Target, a bacterial cupin domain-containing protein: MNKINLSQVPVEHRRSPKGRFEMERQHVSLALGGTKNIGPWGGGHPFDIELATLLPGKANYPMHSHAAQTEYYIILSGSGLLHSAEGKPEELVAGDHVICHPGDGHQIENVGSEPLVYYVISDHHPADVGTYTRTGKRWLHPEGRVVSTEDVDYYAGEE

Starting minibinder, 81 residues: GRRAVRHTIDRTARRAPREDGRIILTFKAADGAEVTAPLSAFARYAENQLGVPVEVELDESALPDDGAPVDLLVTVIRRDN

Backbone model:
């Protein structure tokens, strides 16, 4: 049994090269056991838990879906927009709960002037494929590669 | 026995000004994002990426006392069981 308070969890600040994606993260599940991650991907637990603080005017990630992973969001404070691949954005306010099933394209954007603070909980899989809905790129897990796709004949080059 | 495999990260991290006596690193993550975190968080990040316990070395004497950032080499040393 392990217990930790958020005050003991290191704060990571991250910013994309052009600054569109910028937030602070606390990797709660890793802090509870991440130094012994020799088992399942992402900290040796069946799922990952992060607290995120999304800065005003920023988005958390490029819009994407997962082939395998489920993500669950709990909005603690602030407000923003939940974008989906195929719908109008929905407002996010404190107390909102969101579940993103495999295949659900999603992105969170802070369109306000205050930090948007939320937990995200995601299950771990030994393999997964992320799809970036706006570009068609694939993120390959566990390889850690971001690739483009092009249809090819199944037997081309194999015989 | 202890077996060391050294991975030197050539100019992949920058030192942020000290915070409460902590060493703060800035480095480029695999996805291209710039990440700023305490040294202890960097060590934990490295263990997660490699899947084994690690030690992290850097020349602390190269750090300015006024907290000015410097470029330096950070060495990640993993121990295989």
């Amino acid at each position: 049994m392990n217990k930790i308070n958020l005050s003991q969890v290191p704060v990571e600040h991250r910013r994309s090269p052009k600054g569109r994606f910028e937030m602070e993260r606390q990797h709660v599940s890793l802090a509870l056991g991440g130094t012994k991650n020799i088992g399942p991907w992402g900290g040796g637990h069946p799922f990952d838990i992060e607290l995120a603080t999304l800065l005003p005017g920023k988005a958390n990630y490029p819009m994407h879906s997962h082939a395998a992973q489920t993500e669950y969001y709990i909005i603690l404070s602030g407000s923003g927009l939940l974008h989906s691949a195929e719908g109008k954005p929905e407002e996010l306010v404190a107390g909102d709960h969101v579940i993103c099933h495999p295949g659900d394209g999603h992105q969170i954007e802070n369109v306000g002037s205050e930090p948007l603070v939320y937990y995200v909980i995601s299950d771990h899989h030994p393999a997964d494929v992320g799809t970036y809905t706006r570009t068609g790129k694939r993120w390959l897990h566990p390889e850690g590669r971001v690739v483009s796709t092009e249809d090819v004949d199944y037997y081309a080059g194999e015989e | 026995g202890r077996r060391a495999v050294r991975h030197t990260i050539d100019r992949t991290a920058r030192r942020a000004p000290r915070e409460d006596g902590r060493i703060i690193l800035t480095f480029k993550a695999a996805d291209g994002a710039e990440v700023t975190a305490p040294l202890s968080a960097f060590a934990r990040y490295a263990e997660n990426q490699l899947g084994v316990p690690v030690e992290v070395e850097l020349d602390e004497s190269a750090l300015p006392d006024d907290g000015a950032p410097v470029d330096l080499l950070v060495t990640v040393i993993r121990r295989d069981n």

The site comprises a target strand, Glu12 to Arg15, with its flanking loops, the helical residues Leu30 and Ala31, and the loop that follows them. In the starting binder, Glu34 and Thr36 of strand 3 form backbone hydrogen bonds with target Arg15 and His13. Binder Val35 rests against target Glu12 and Arg14, binder Ala37 meets the same glutamate, and binder Asp31 forms a salt bridge to the same arginine. From binder helix 1, Ala41 and Arg44 contact target Pro10 and Leu30, and Asn48 hydrogen-bonds to target Asn37.

All structures and binding effects here are a prediction model's plausible estimates, not measurements. Each variant is built on and compared with the best design so far, called the template, and swaps always refer to the binder.

A33M+P38M is expected to reduce affinity greatly. In the template, these strand 3 residues only graze the target, Ala33 near target Arg14 to Ser16 and Pro38 near target Val11. The variant cannot be placed reliably, so its contacts offer no explanation, though added bulk or the loss of proline's rigidity may disturb the strand.

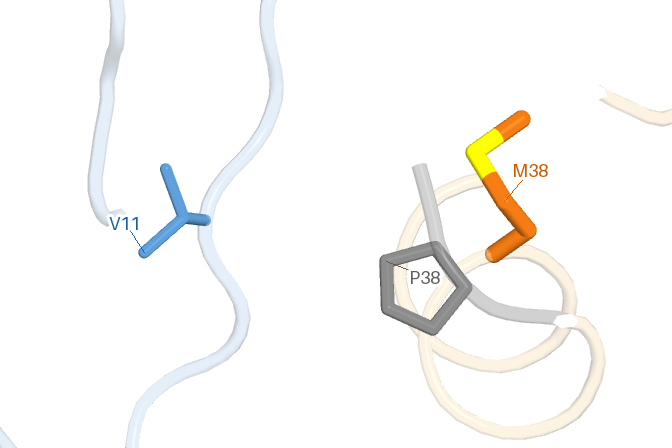
P38M near target Val11, with the variant laid onto the template's pose, the old side chain in gray, the new one in orange and the target in blue. Only one of the repeated predictions is pictured each time, with dashes for its possible hydrogen bonds; the text counts only contacts that most of the models share.

E47K+N48S leaves predicted affinity about the same and is not kept. On helix 1, neither Glu47 nor Lys47 engages the target steadily. Binder position 48 trades its hydrogen bond to target Asn37 for one to the Lys36 backbone and packing against Leu30, apparently an even exchange.

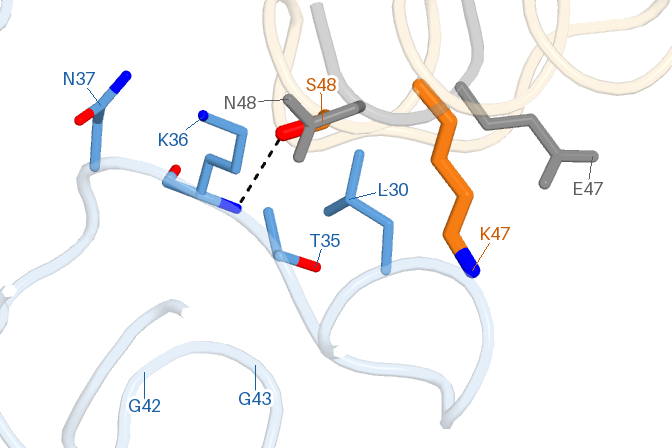
E47K+N48S with target Leu30, Thr35, Lys36 and Asn37.

P17R+R44Q is expected to enhance affinity and becomes the template. Position 17, on binder strand 1, has no lasting target contact before or after. Binder Gln44 only brushes target Leu30 and Ala31, where the arginine packed against Leu30, and binder Val35 loses its packing with target Arg14. These contacts do not explain the gain, and neither swap can be credited alone.

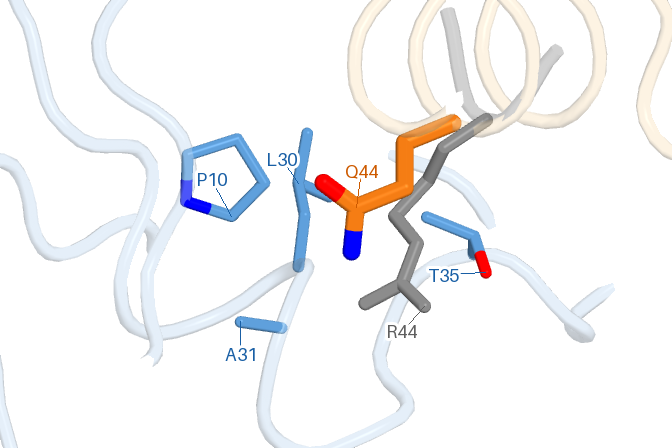
R44Q with target Pro10, Leu30, Ala31 and Thr35.

For E34Q+V35Y+E47H, a large reduction in affinity is expected. Binder Gln34 keeps the backbone bond to target Arg15, while His47 loses a faint contact with target Thr35. Binder Tyr35 retains valine's contact with target Glu12, adds packing against Arg14 and hydrogen-bonds to Arg14 and Arg25; binder Ala33 also settles against that Arg14. The richer contacts do not account for the loss, although a large ring may fit poorly beside the paired strands.

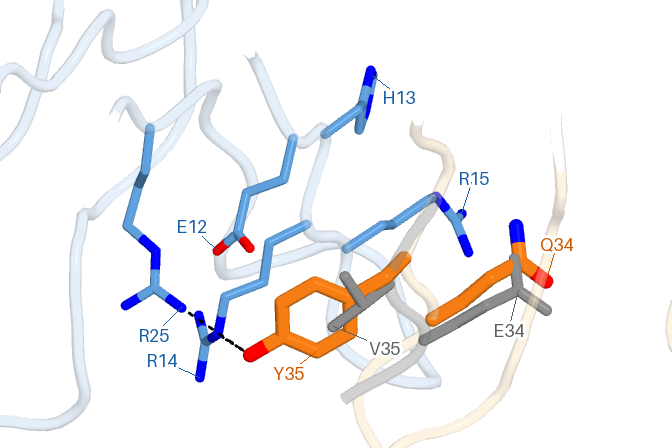
E34Q+V35Y with target Glu12 to Arg15 and Arg25.

A33Y+T36N is expected to reduce affinity sharply. In the template, Ala33 lightly touches target Arg14 and Arg15, and Thr36 pairs with target His13; the variant has no dependable placement. Asparagine favors strands less than threonine does, which could weaken the pairing, but the bulky tyrosine could equally be responsible.

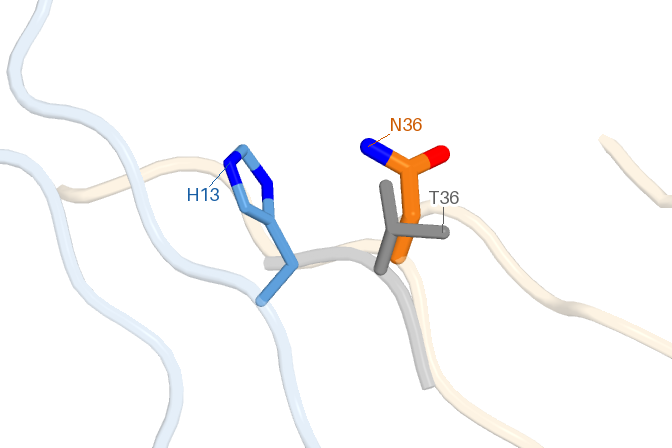
T36N beside target His13, with the variant laid onto the template's pose.

With N48S+I77F, expected affinity is essentially unchanged, and the template stays. Binder position 48 gives up the packing against target Leu30 that it has in this template, while binder Val35 regains target Arg14. Position 77, on binder strand 5, makes no steady target contact with either side chain.

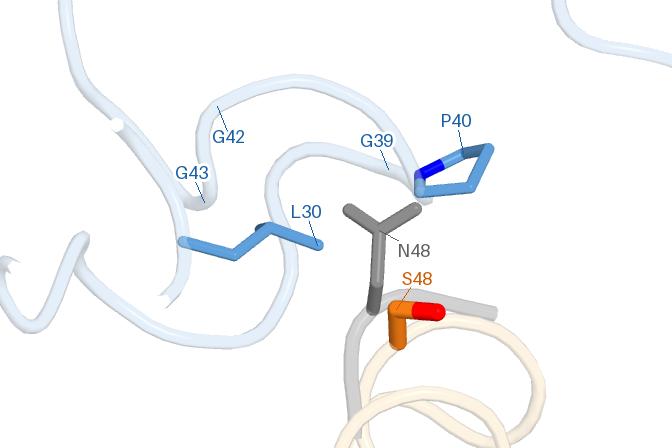
N48S with target Leu30, Gly39, Pro40, Gly42 and Gly43.

A37L+N48S is expected to enhance affinity, and both swaps are carried forward. Binder Leu37 lies against target Glu12, as alanine did, and may cover more of the glutamate's nonpolar stem. Binder position 48 moves from target Leu30 to Lys36 and gains a backbone hydrogen bond to Asn37. Earlier variants containing N48S were neutral, which hints at the leucine or the combination, but neither swap is tested alone.

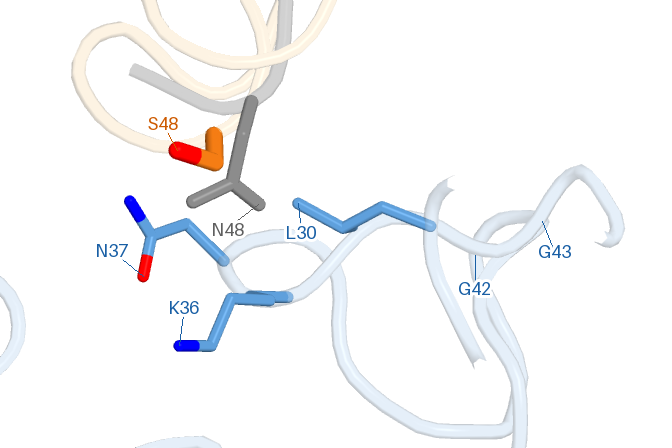
N48S with target Leu30, Lys36 and Asn37.

E34P+Y45K is expected to reduce affinity severely. Template Glu34 bonds to the backbone of target Arg15, and Tyr45 on helix 1 grazes target Glu12, whereas the variant finds no convincing pose. Proline lacks an amide hydrogen and suits strand pairing poorly, a likely cause, though the lysine may contribute.

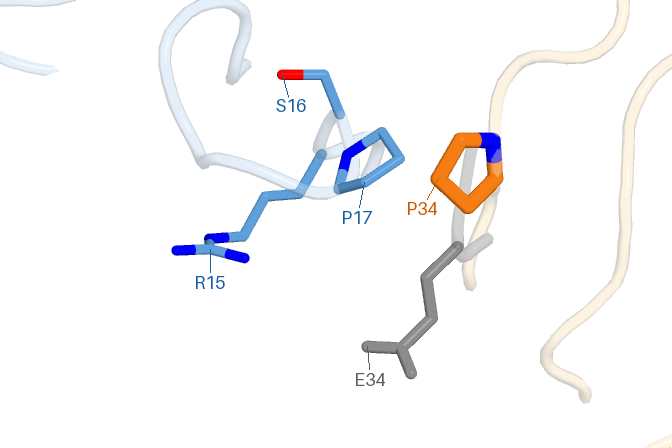
E34P with target Arg15, Ser16 and Pro17.

Reduced affinity is expected from V35D+Q44V. Where valine packed against target Glu12 and Arg14, binder Asp35 forms a salt bridge with the arginine but brings a like charge against the glutamate. Binder Val44 loses glutamine's hydrogen bond to the target Leu30 backbone and scarcely reaches that residue. Elsewhere, binder Pro38 loses its packing with target Pro10, while binder Ser48 gains contact with target Leu30 and a bond to the Lys36 backbone. Repulsion and the lost contacts plausibly outweigh the gains.

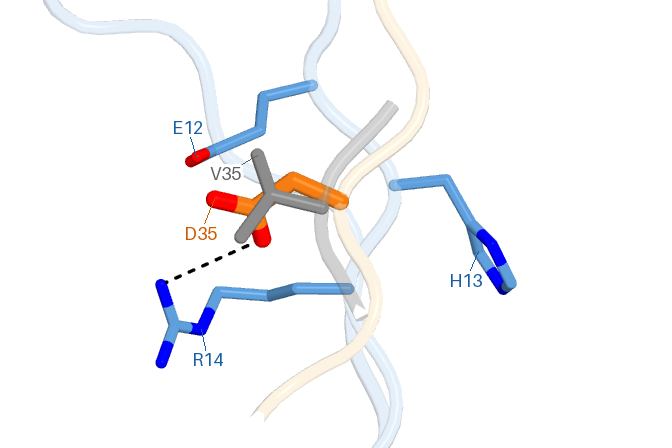
V35D with target Glu12, His13 and Arg14.

D31W+S48W is expected to reduce affinity. In a binder loop, Trp31 exchanges the salt bridge to target Arg14 for packing against Trp139 and Val146. Binder Trp48 leaves target Lys36 and Asn37 for Leu30. The pose shifts, bringing binder Ala33 onto target Arg14 and breaking the bond from binder Gln44 to the target Leu30 backbone. The new hydrophobic contacts seem not to repay the polar ones lost.

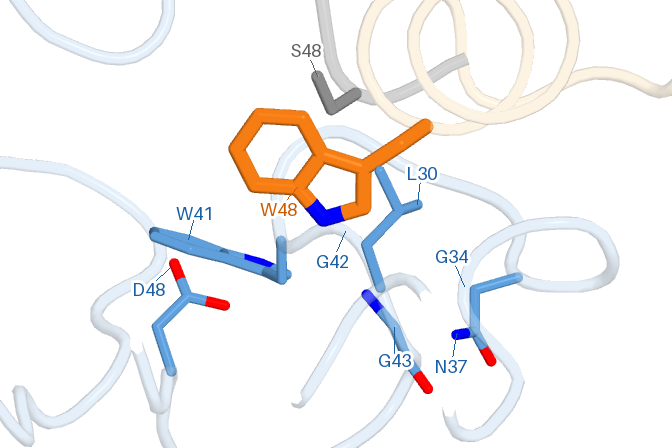
S48W with target Leu30, Gly34, Asn37, Trp41 and Asp48.

V35A+L37I is expected to reduce affinity as well. Binder Ala35 only skims target Glu12, His13 and Arg14, where valine packed against the two charged residues. Binder Ile37 keeps leucine's contact with target Glu12. Thinner packing at position 35 is the visible difference, although an effect of isoleucine's shape cannot be excluded.

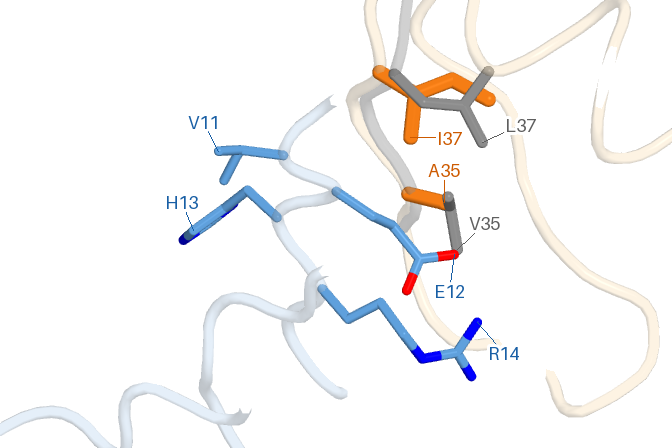
V35A+L37I with target Val11 to Arg14.

S48D+G51W has little expected effect on affinity and is not adopted. Binder Asp48 hydrogen-bonds to target Asn37 but no longer lies against Lys36, and binder Gln44 loses its bond to target Leu30. In the loop after helix 1, Trp51 packs against target Asn37, His141 and Pro142, where glycine only grazed Asn37 and Ile38. Gains and losses may cancel.

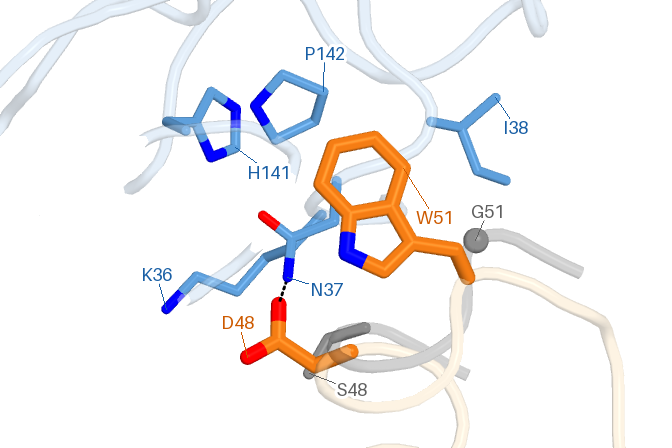
S48D+G51W with target Lys36, Asn37, Ile38, His141 and Pro142.

Enhanced affinity is expected for F42Y+P53L+L63V, which becomes the template. Binder loop residue Leu53 reaches target Ile38, whereas proline had no steady partner. Binder positions 42, in helix 1, and 63, in a loop, make no lasting target contact before or after. The meeting of two aliphatic side chains is a reasonable explanation, but the swaps are not separated.

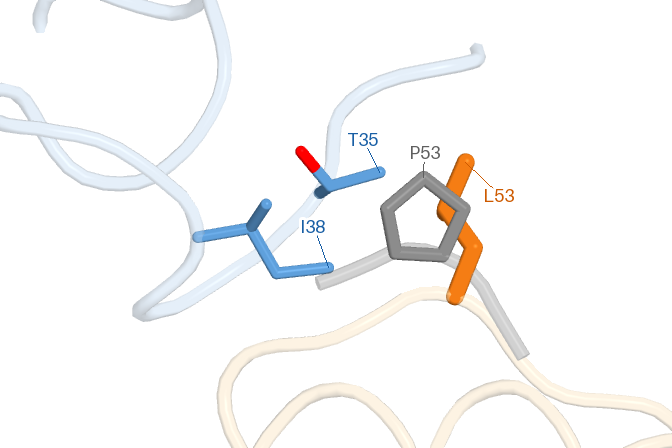
P53L with target Thr35 and Ile38.

Q44F+V52H is expected to reduce affinity greatly. Binder Phe44 spreads over target Leu30, Ala31 and Gly34 but cannot make glutamine's hydrogen bond, and binder Ser48 loses its hold on target Lys36 and Asn37. Binder loop position 52 only brushes target Ile38 in either form. The ring may unseat this part of the helix, though the histidine could also matter.

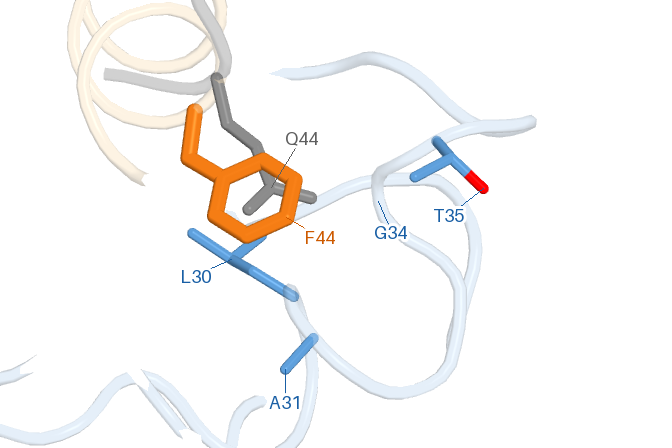
Q44F with target Leu30, Ala31, Gly34 and Thr35.

No appreciable change in affinity is expected from A13S+A62L, and the template is retained. Binder positions 13, on strand 1, and 62, in a loop, lack steady target contacts with old and new side chains alike.

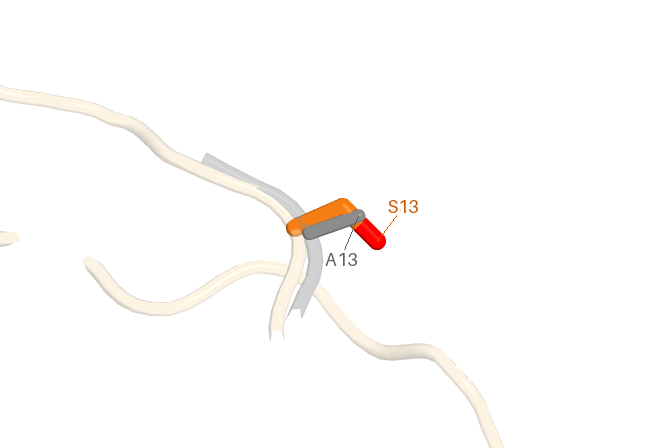
A13S, with no target residue near enough to draw.

E34N+E47D is expected to reduce affinity. Binder Asn34 preserves the backbone bond to target Arg15, and binder position 47 merely shifts its faint contacts from target Lys36 and Ile38 to Thr35 and Lys36. The contacts leave the loss unexplained; the shorter side chains may support the strand and helix less well.

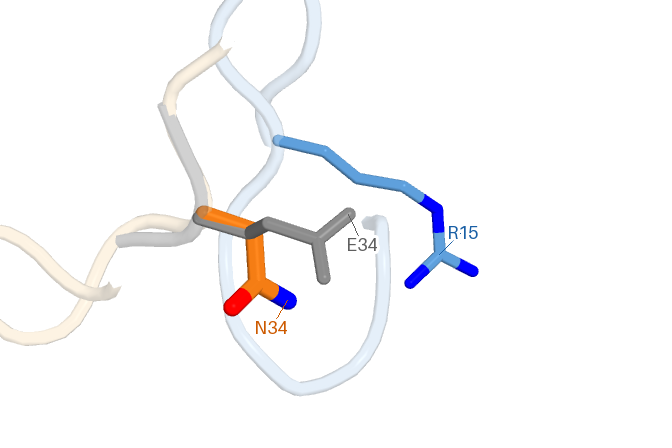
E34N beside target Arg15.

The best design overall carries P17R+A37L+F42Y+R44Q+N48S+P53L+L63V. Its interface is confidently predicted, and its affinity is expected to be greatly enhanced over the start.

Final sequence: GRRAVRHTIDRTARRARREDGRIILTFKAADGAEVTLPLSAYAQYAESQLGVLVEVELDESAVPDDGAPVDLLVTVIRRDN

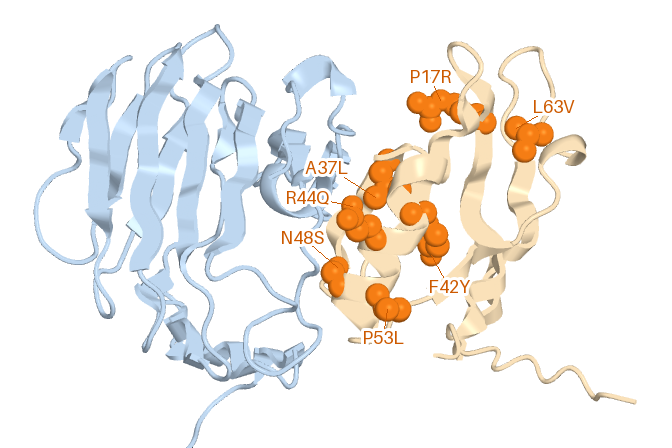
The whole final complex, with the target in pale blue, the binder in pale orange and side chains that differ from the start as orange spheres.

The predictions favor a binder strand that pairs with target Arg15 and His13 through the backbones of Glu34 and Thr36, with binder Asp31 supplying a negative charge for target Arg14. Medium-sized aliphatic residues, binder Val35 and Leu37, cover target Glu12, while compact Pro38 and Ala41 meet target Pro10. The binder helix does best with modest polar side chains, Gln44 at the target Leu30 backbone and Ser48 beside target Lys36 and Asn37, followed by a hydrophobic loop residue, Leu53, against target Ile38.

Because the swaps come in groups, the warnings are tentative. The predictions disfavor bulk at binder position 33, poor strand formers at 34 and 36, aromatic, acidic or very small residues at 35, hydrophobic residues at 44, and tryptophans replacing the polar pair at 31 and 48. On this target, extra contact alone does not reliably raise predicted affinity.